# Side-chain swaps in a minibinder against an endonuclease/exonuclease/phosphatase domain

The target was an endonuclease/exonuclease/phosphatase domain-containing protein.

Target sequence: MTHPGVPLRVLSYNVHGQRDDTAALAEVVRGVSPDVVIVQEGPRRFRWRTKSATLAASFGLVVAAGGLPSLGNLLLTSLRVRVTGTRCRRFPLTPGRHLRGAAYADCVVDAAARFTVAGSHLSTDPAERPGQAELFKRDLEAAAHPVIAAADLNEEPGAAAWTVVARRLTDAAVAADRADRLTYSCADPRRRIDALFVDPRITVVDYDVLDTPLTRRASDHFPVLVDLRLPTDA

Starting binder sequence: SNHGGMTETEYRKYILLSKIALAEQLAKEDPKNRELYTKLAERLKEVRASDEETATFDIDALRRFVHRVVEAR

In silico complex, binder last:
Amino acid sequence: MTHPGVPLRVLSYNVHGQRDDTAALAEVVRGVSPDVVIVQEGPRRFRWRTKSATLAASFGLVVAAGGLPSLGNLLLTSLRVRVTGTRCRRFPLTPGRHLRGAAYADCVVDAAARFTVAGSHLSTDPAERPGQAELFKRDLEAAAHPVIAAADLNEEPGAAAWTVVARRLTDAAVAADRADRLTYSCADPRRRIDALFVDPRITVVDYDVLDTPLTRRASDHFPVLVDLRLPTDA
Amino acid sequence: SNHGGMTETEYRKYILLSKIALAEQLAKEDPKNRELYTKLAERLKEVRASDEETATFDIDALRRFVHRVVEAR
């Protein structure tokens, strides 16, 4: 079945701070040939700009936005995508917890379709997550173009923060009837805590959680892959 | 665009660093086009050092080159 619109392949990946097999990590992403990668737990310490550039290059991609300013959320694109604007947000810190944030990029693909890509990684503390989700949702609602948002939400569908972020968006796993695919952990998959949401104007053509020997070496999360069709500019 | 507290110049240098890294990676992976990717990487380093906003030309050149190489395969 042929889908109208501009094709776009998006990968969301919590890369576990690159603490696992980084050659396997690069091989996973290169084998997918994505247009956009939304990274959680990317470089955010010493030499983070250089490390982010190196990571992107190992994927065959370039940095669009993020890094330390978004607390390890990093947005990468192929050369097919043009970035027209970027933003980073830091979430308020609860003393004793880790800073969290989000990264955003306004994009054009094939000179024909505009989208805003967003990435975040919510707190492991359930007391912090609802407030972070409200801020992330507010930013998504303010986006200039149809949204593609992915996050490690650290909670499952139906929980408070998940519900907030998912409001007015399509959960790509649900749209593809693949919400049974678990994302964490690679050693013993038990939960779907990584989500990819899209504006309802975006068609979800396919969705998968990539569980292979290679992805099990590359991180403690499986990557989420979607094939999308974007509406063209009228 | 707030770039997370980076100035526009700092952001552009970050993005150029990433494009340089990609050009260098492509030079390693594609011996047939190594010289072209190496020259592109060197040009991007010159642009990055200059503080001028000429990255649009370099981005378009890289995109056109990658497009031509992909089409020729």
């Amino acid at each position: 079945m042929t889908h109208p619109g501009v094709p776009l392949r998006v990968l969301s990946y919590n890369v576990h701070g690159q603490r696992d097999d980084t050659a396997a990590l690069a091989e996973v992403v290169r084998g997918v040939s994505p247009d956009v990668v939304i990274v959680q737990e990317g470089p955010r310490r010493f030499r983070w700009r250089t490390k982010s550039a190196t990571l992107a290059a190992s994927f065959g991609l370039v940095v669009a936005a993020g890094g330390l300013p978004s607390l390890g959320n990093l947005l990468l694109t192929s050369l097919r995508v043009r970035v027209t604007g970027t933003r980073c947000r830091r979430f308020p810190l609860t003393p004793g917890r880790h800073l969290r944030g989000a990264a955003y990029a306004d994009c054009v693909v094939d000179a024909a379709a505009r989208f805003t890509v967003a990435g975040s990684h919510l707190s492991t503390d359930p007391a912090e997550r609802p407030g972070q989700a409200e801020l992330f949702k507010r930013d998504l609602e303010a986006a200039a173009h149809p949204v593609i948002a992915a996050a490690d939400l650290n909670e499952e569908p139906g929980a408070a923060a998940w519900t907030v972020v998912a409001r007015r968006l399509t959960d790509a796993a649900v749209a593809a009837d693949r919400a049974d695919r678990l994302t964490y952990s690679c050693a013993d998959p038990r939960r779907r805590i990584d989500a990819l949401f899209v504006d309802p104007r975006i068609t979800v053509v396919d969705y998968d959680v990539l569980d292979t020997p290679l992805t099990r070496r590359a991180s403690d999360h499986f990557p989420v892959l979607v094939d999308l069709r974007l509406p063209t500019d009228a | 665009s707030n770039h997370g507290g980076m100035t526009e110049t700092e952001y552009r240098k970050y993005i150029l660093l990433s494009k340089i890294a990609l050009a260098e990676q492509l030079a390693k992976e594609d011996p047939k086009n190594r010289e072209l990717y190496t020259k592109l990487a060197e040009r991007l380093k010159e642009v990055r050092a200059s503080d001028e906003e000429t990255a649009t030309f370099d981005i378009d050149a890289l995109r056109r080159f990658v497009h031509r190489v992909v089409e020729a395969r």

All structures and changes in binding described here were computed, and none was checked by experiment.

## Step 1. Thr9→Val

Thr9, in the binder's first helix, had no stable contact with the target. Swapping it for valine was predicted to strengthen binding, and this design became the baseline.

Val9 made no lasting contact either. Elsewhere, binder Asn2 settled against target Arg87, and binder Arg63 lost a hydrogen bond to the backbone of target Leu79. These changes did not clearly explain the gain.

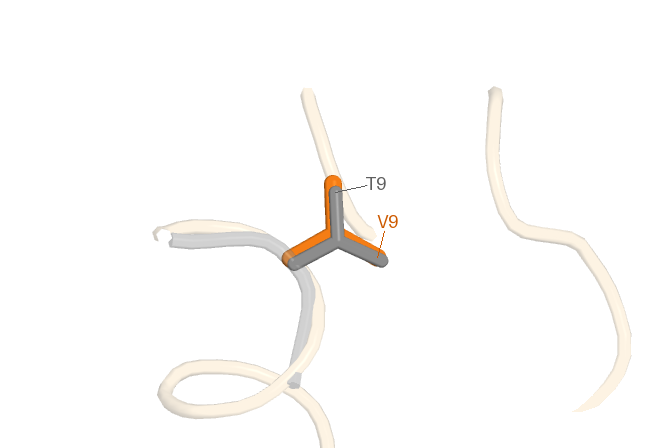
Thr9→Val, with the old side chain gray and the new one orange; target residues, blue in close-ups, are too distant to appear here. In every panel, a dashed line is a polar contact in that particular model; the discussion ignores those that don't recur across predictions.

## Step 2. His3→Phe and Ser18→Ala

His3, in the binder's N-terminal loop, hydrogen-bonded to target Thr86. Ser18, in helix 1, lay against target Ala53 and Val63 and hydrogen-bonded to the latter's backbone. Together, the swaps were predicted to weaken binding greatly, and both were discarded.

The binder shifted: Phe3 found no stable partner, Ala18 met target Val62, and the loop lost its bonds to target Thr86. Removing either polar side chain could have loosened an anchor, but this step could not separate their effects.

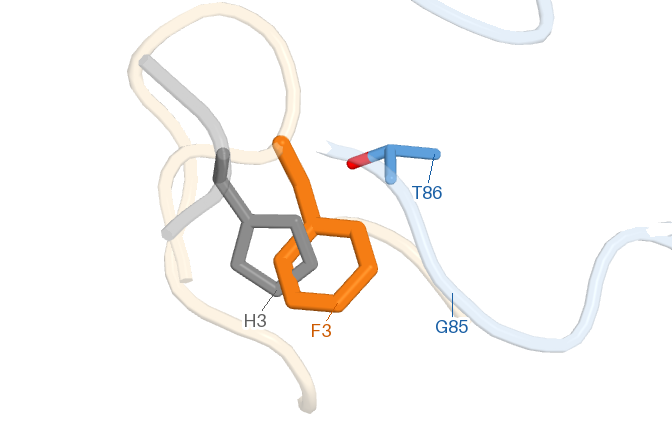
His3→Phe, shown with target Gly85 and Thr86.

## Step 3. Leu44→Thr

Leu44 sat in binder helix 2 without consistently touching the target. Threonine here was predicted to weaken binding, so the baseline stood.

Thr44 also stayed off the interface, leaving no contact to account for the result. A smaller, β-branched residue may have supported the binder's own helical fold less well.

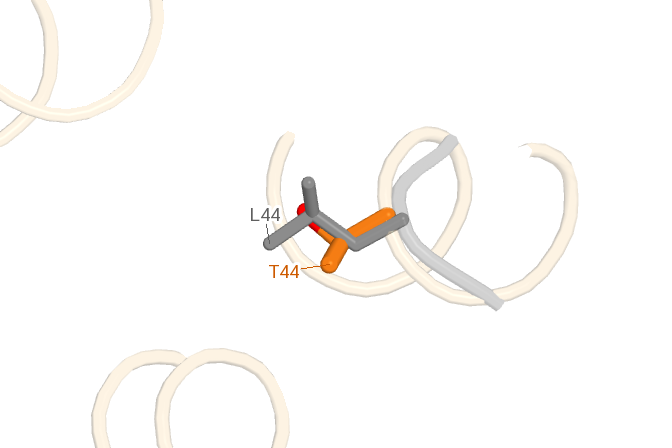
Leu44→Thr, with no target residue near enough to draw.

## Step 4. Asn2→Leu and Ala21→Ser

Binder Asn2 hydrogen-bonded to the target backbone at Thr86 and Cys88 and rested against Arg87 between them. Ala21, in helix 1, touched target Ala53. Predicted binding was essentially unchanged, and neither swap was kept.

Leu2 only grazed target Thr86, while Ser21 preserved the contact with Ala53. Binder Ser1 now bonded to target Cys88 in place of Thr86, suggesting that the loop could compensate by rearranging.

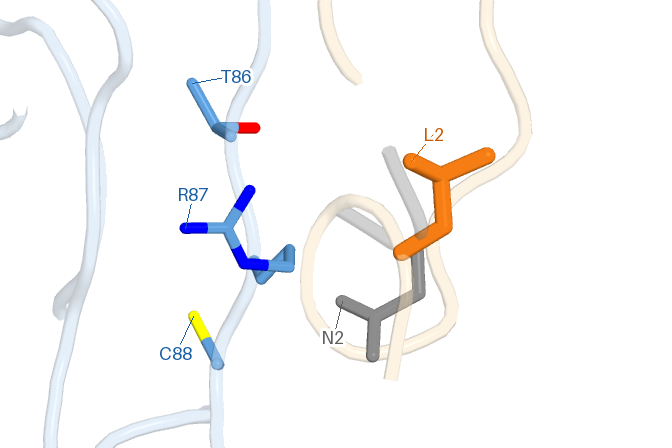
Asn2→Leu beside target Thr86, Arg87 and Cys88.

## Step 5. Tyr14→Arg

From binder helix 1, Tyr14 nestled among target Trp48, Arg49, Ser52 and Val63 and hydrogen-bonded to the backbone of target Gly66. The swap to arginine was predicted to weaken binding severely and was rejected.

The binder adopted a different pose, with Arg14 against target Ala53. A positive charge was probably ill suited to a partly hydrophobic site bordered by the target's own Arg49.

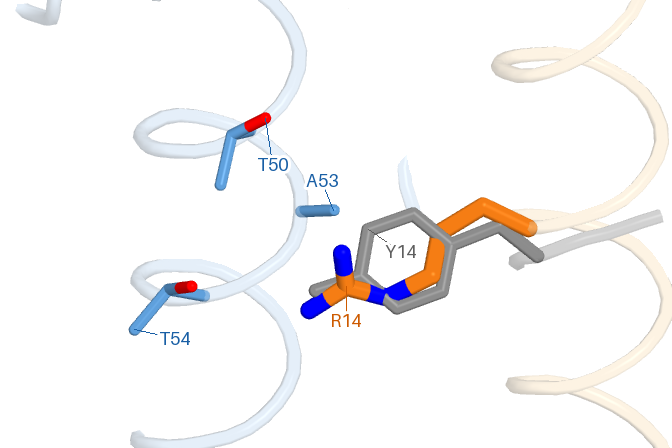
Tyr14→Arg near target Thr50, Ala53 and Thr54, with the old binder superimposed on the new pose.

## Step 6. Gly4→Leu

Gly4, in the binder's loop, only brushed target Pro69 and Cys88. Leucine left predicted binding about where it was, so glycine stayed.

Leu4 made fuller contact with those residues, and binder His67 reached target Leu79 and Arg80, but binder Asn2 lost its bond to Cys88. The added packing may have been offset by the cost of rearranging the loop.

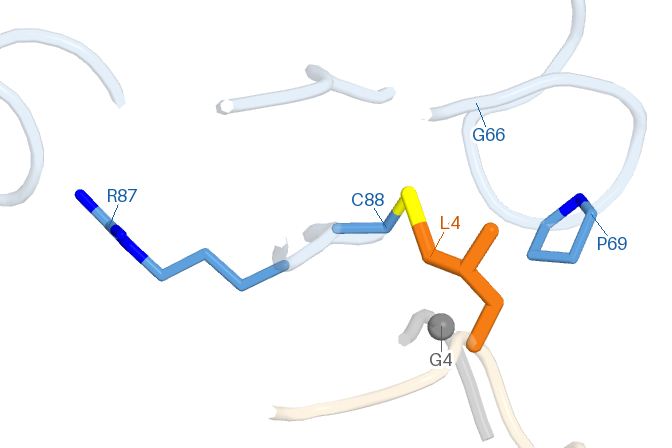
Gly4→Leu among target Gly66, Pro69, Arg87 and Cys88.

## Step 7. Asn2→Asp

Binder Asn2, lying along the target strand from Thr86 to Cys88, was exchanged for its acidic counterpart. No appreciable change in binding was predicted, and the baseline was retained.

Asp2 reproduced asparagine's contacts, presumably because the two are so similar in shape. Placing a negative charge beside target Arg87 brought no evident benefit.

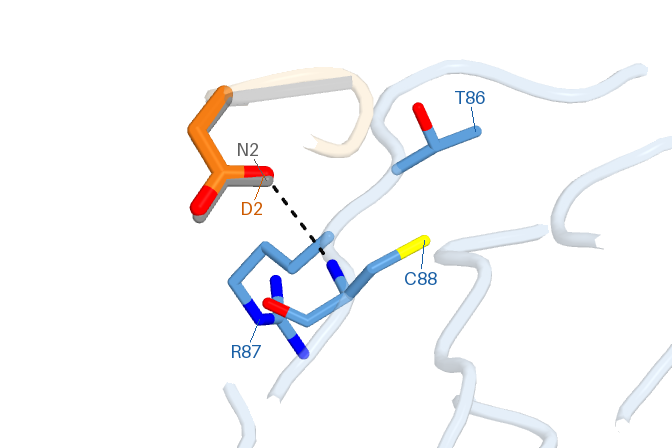
Asn2→Asp alongside target Thr86, Arg87 and Cys88.

## Step 8. Gly4→Met and Leu62→Ile

Binder Gly4 lightly touched target Pro69 and Cys88, while Leu62, in binder helix 4, leaned on target Leu79. This pair was predicted to weaken binding and was dropped.

Met4 rested on Pro69, but Ile62 scarcely reached Leu79, and binder Asn2 lost its hydrogen bonds to the target strand. Poorer hydrophobic packing, a disturbed loop or both could have been responsible.

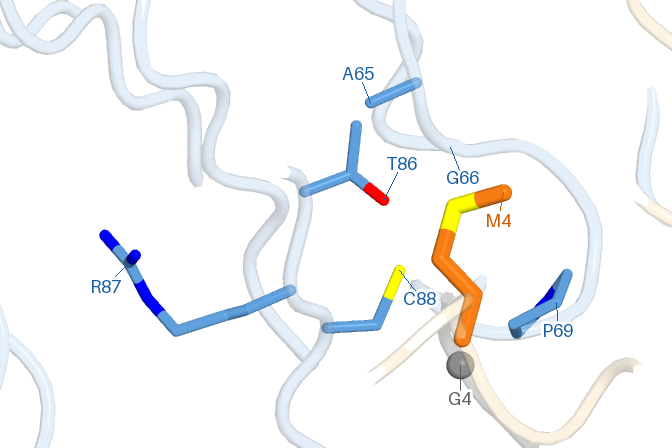
Gly4→Met, with nearby target residues including Pro69, Thr86 and Cys88.

## Step 9. Ala21→Trp

The methyl group of binder Ala21 faced Ala53 in a target helix. Tryptophan was predicted to neither strengthen nor weaken binding, and it was not adopted.

Trp21 spread across target Thr50, Ala53 and Thr54, while binder Leu17 lost contact with target Arg49 and Thr50. The large ring seemed to gain its packing at a neighbor's expense.

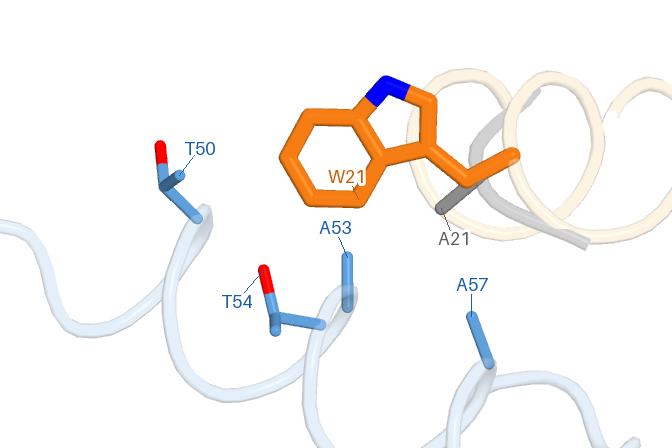
Ala21→Trp facing target Thr50, Ala53, Thr54 and Ala57.

## Step 10. Leu22→Trp

Leu22, in binder helix 1, covered target Gly60, Val62 and Leu79. With tryptophan in its place, computed binding remained similar, and the baseline kept leucine.

Trp22 held the same partners and added target Leu61. This nonpolar patch apparently had room for a larger residue but was already adequately covered.

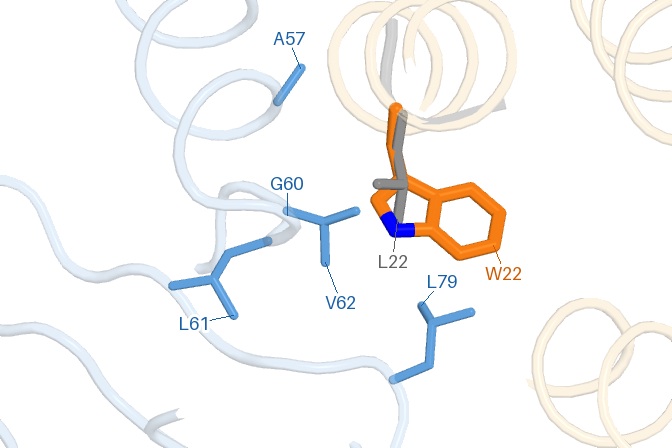
Leu22→Trp with target Ala57, Gly60, Leu61, Val62 and Leu79.

## Step 11. Ser1→Arg and Asn2→Tyr

Binder Ser1 touched target Gly85 and hydrogen-bonded to the backbone of target Thr86, and binder Asn2 continued along that strand to Cys88. The double swap made little difference to predicted binding and was set aside.

Arg1 had no persistent contact, and Tyr2 merely skimmed Thr86. Since their predecessors' hydrogen bonds were lost at no clear cost, the tip of the binder probably contributed little.

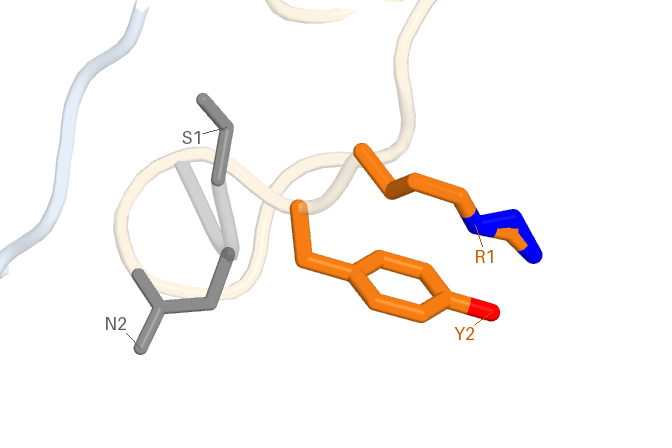
Ser1→Arg and Asn2→Tyr, with the old binder overlaid on the new pose and no target residue within drawing range.

## Step 12. His3→Phe

Binder His3, hydrogen-bonded to target Thr86, was now swapped on its own. Predicted binding held level, and histidine remained in the baseline.

Phe3 made only glancing contact with Thr86, so the histidine's bond appeared dispensable. This pointed to Ser18→Ala, alone or in combination, as the source of the large loss in step 2. The serine hydroxyl likely helped position helix 1 by bonding to the backbone of target Val63.

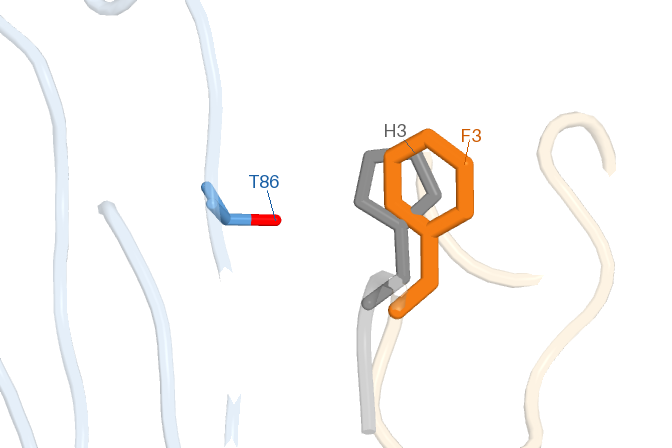
His3→Phe next to target Thr86.

## Step 13. Ser1→Gly

This swap removed the side chain of binder Ser1, a residue that met target Gly85 and bonded to the backbone of target Thr86. The predicted effect on binding was negligible, and the swap was not carried forward.

Gly1 hardly touched Thr86, and binder Asn2 lost its bond to target Cys88. Such terminal hydrogen bonds may have been worth little because water could readily replace them.

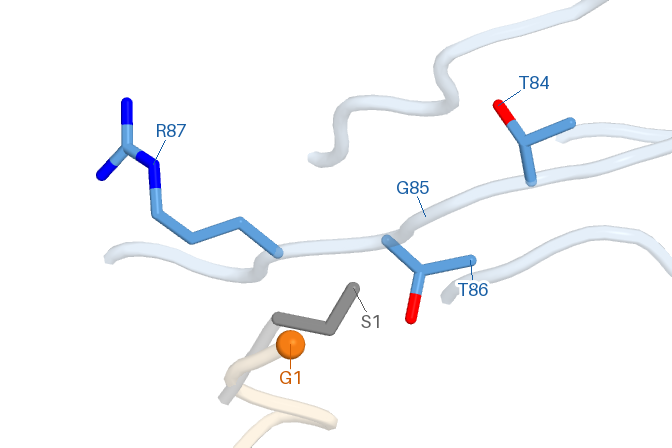
Ser1→Gly beside target Thr84, Gly85, Thr86 and Arg87.

## Step 14. Leu17→Glu

Leu17, in binder helix 1, lay across Arg49, Thr50 and Ala53 of the target helix. Glutamate was predicted to weaken binding, so leucine was kept.

Glu17 touched and hydrogen-bonded to Thr50, but it gave up the other contacts and formed no salt bridge with Arg49. The new bond probably could not repay the lost nonpolar packing and the cost of partly burying a charge.

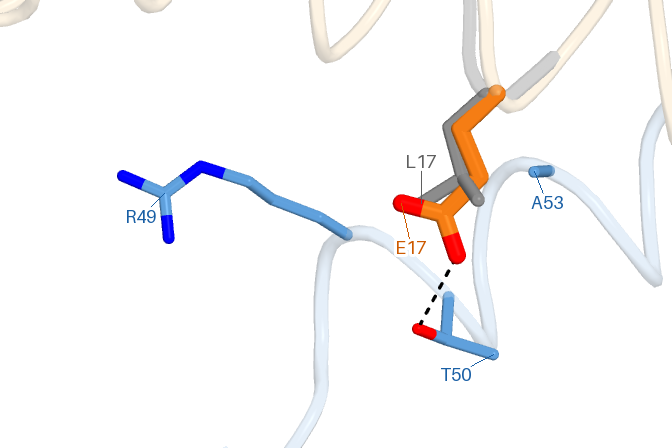
Leu17→Glu opposite target Arg49, Thr50 and Ala53.

## Step 15. Lys19→Phe and Leu44→Thr

Lys19, in binder helix 1, just reached target Val62, while binder Leu44 had no stable target contact. The combination was predicted to strengthen binding, and both swaps joined Val9 in the baseline.

Phe19 pressed against target Val62 and Leu79, and Thr44 remained off the interface. In binder helix 4, Arg63 regained its bond to the Leu79 backbone and met target Val81, while His67 also contacted Leu79. Because Leu44→Thr alone had been unfavorable in step 3, the gain most likely came from Phe19, whose ring suited this hydrophobic patch better than a charged lysine.

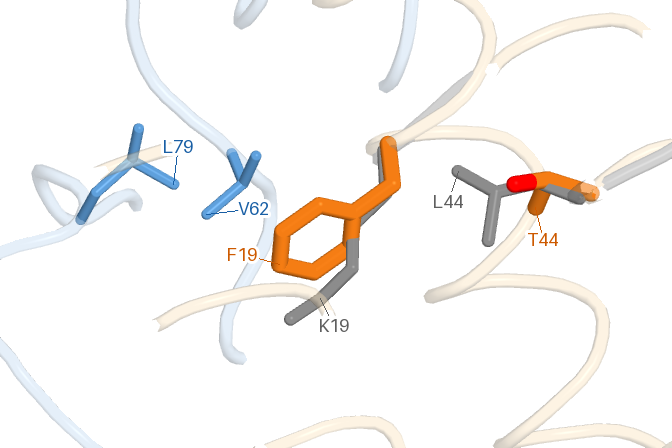
Lys19→Phe and Leu44→Thr, shown with target Val62 and Leu79.

## Step 16. Tyr14→Ile and His67→Tyr

Binder Tyr14 contacted target Trp48, Arg49, Ser52, Val63 and Gly66, and binder His67 lay against target Leu79 and Arg80. Binding was predicted to stay about the same after both swaps, and neither was retained.

Ile14 kept only Trp48 and Arg49, while Tyr67 kept histidine's partners. Compared with arginine in step 5, an uncharged, hydrophobic residue seemed acceptable at position 14, although Tyr67 could have masked a loss.

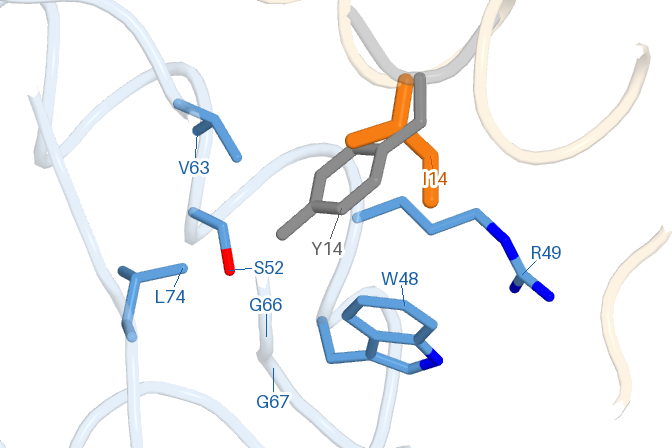
Tyr14→Ile among target residues including Trp48, Arg49, Ser52, Val63 and Gly66.

## Step 17. Asp60→Glu

Asp60, in binder helix 4, rested against target Arg82. Lengthening it to glutamate produced no clear change in predicted binding, and the baseline stood.

Glu60 met the same arginine. With charge and partner preserved, the extra methylene group apparently offered nothing new.

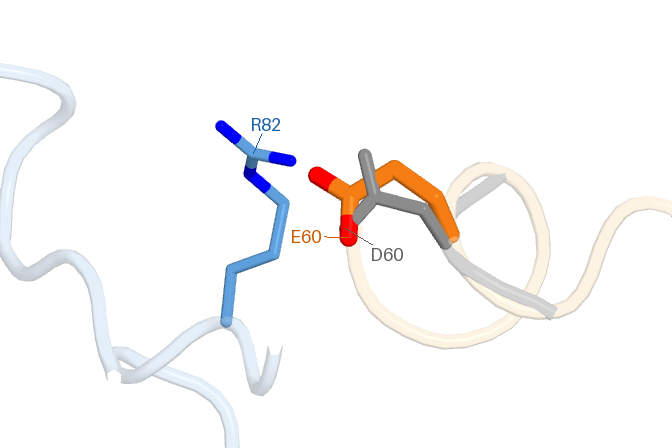
Asp60→Glu beside target Arg82.

## Step 18. Asn2→Ile and Gln25→Trp

Binder Asn2 bonded to the target backbone at Thr86 and Cys88, and Gln25, in binder helix 1, touched target Ala57. These swaps left predicted binding much as before and were not adopted.

Ile2 made only faint contact, but binder Ser1 and His3 formed new backbone bonds to the target strand. Trp25 reached target Arg30, Ala57 and Gly60, while binder Glu29 lost its salt bridge to Arg30. Gains and losses may have canceled.

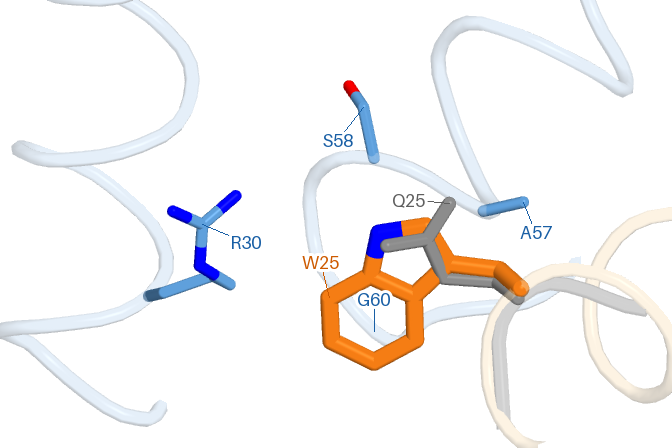
Gln25→Trp near target Arg30, Ala57, Ser58 and Gly60.

## The final design

The best design was the baseline from step 15, carrying Thr9→Val, Lys19→Phe and Leu44→Thr. Together, these swaps were predicted to strengthen binding greatly over the start, and the interface was modeled with confidence.

Final binder sequence: SNHGGMTEVEYRKYILLSFIALAEQLAKEDPKNRELYTKLAERTKEVRASDEETATFDIDALRRFVHRVVEAR

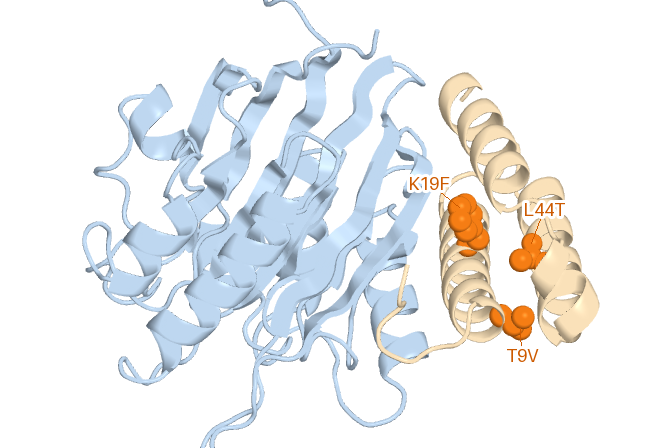
The final complex, with the target pale blue, the binder pale orange and the side chains that differ from the start as orange spheres.

## What this target wants from a binder

The predictions favored an interface carried by binder helix 1. They preferred an uncharged, largely hydrophobic residue at position 14 against target Trp48 and Arg49, leucine at 17 across the target helix, and probably serine at 18 to bond with the backbone of target Val63. The target's Val62 and Leu79 patch was best served by phenylalanine at binder position 19 and leucine or tryptophan at 22. Binder Arg63, Val66 and His67 added contacts around Leu79 from helix 4. Val9 was also favored, for no evident reason.

The binder's first three positions tolerated varied side chains, and extra bulk at 4, 21, 22 or 25 brought no predicted advantage. The predictions argued against arginine at 14, glutamate at 17 and threonine at 44 on its own. Less certainly, because the swaps came in pairs, they also argued against removing the Ser18 hydroxyl or combining Met4 with Ile62.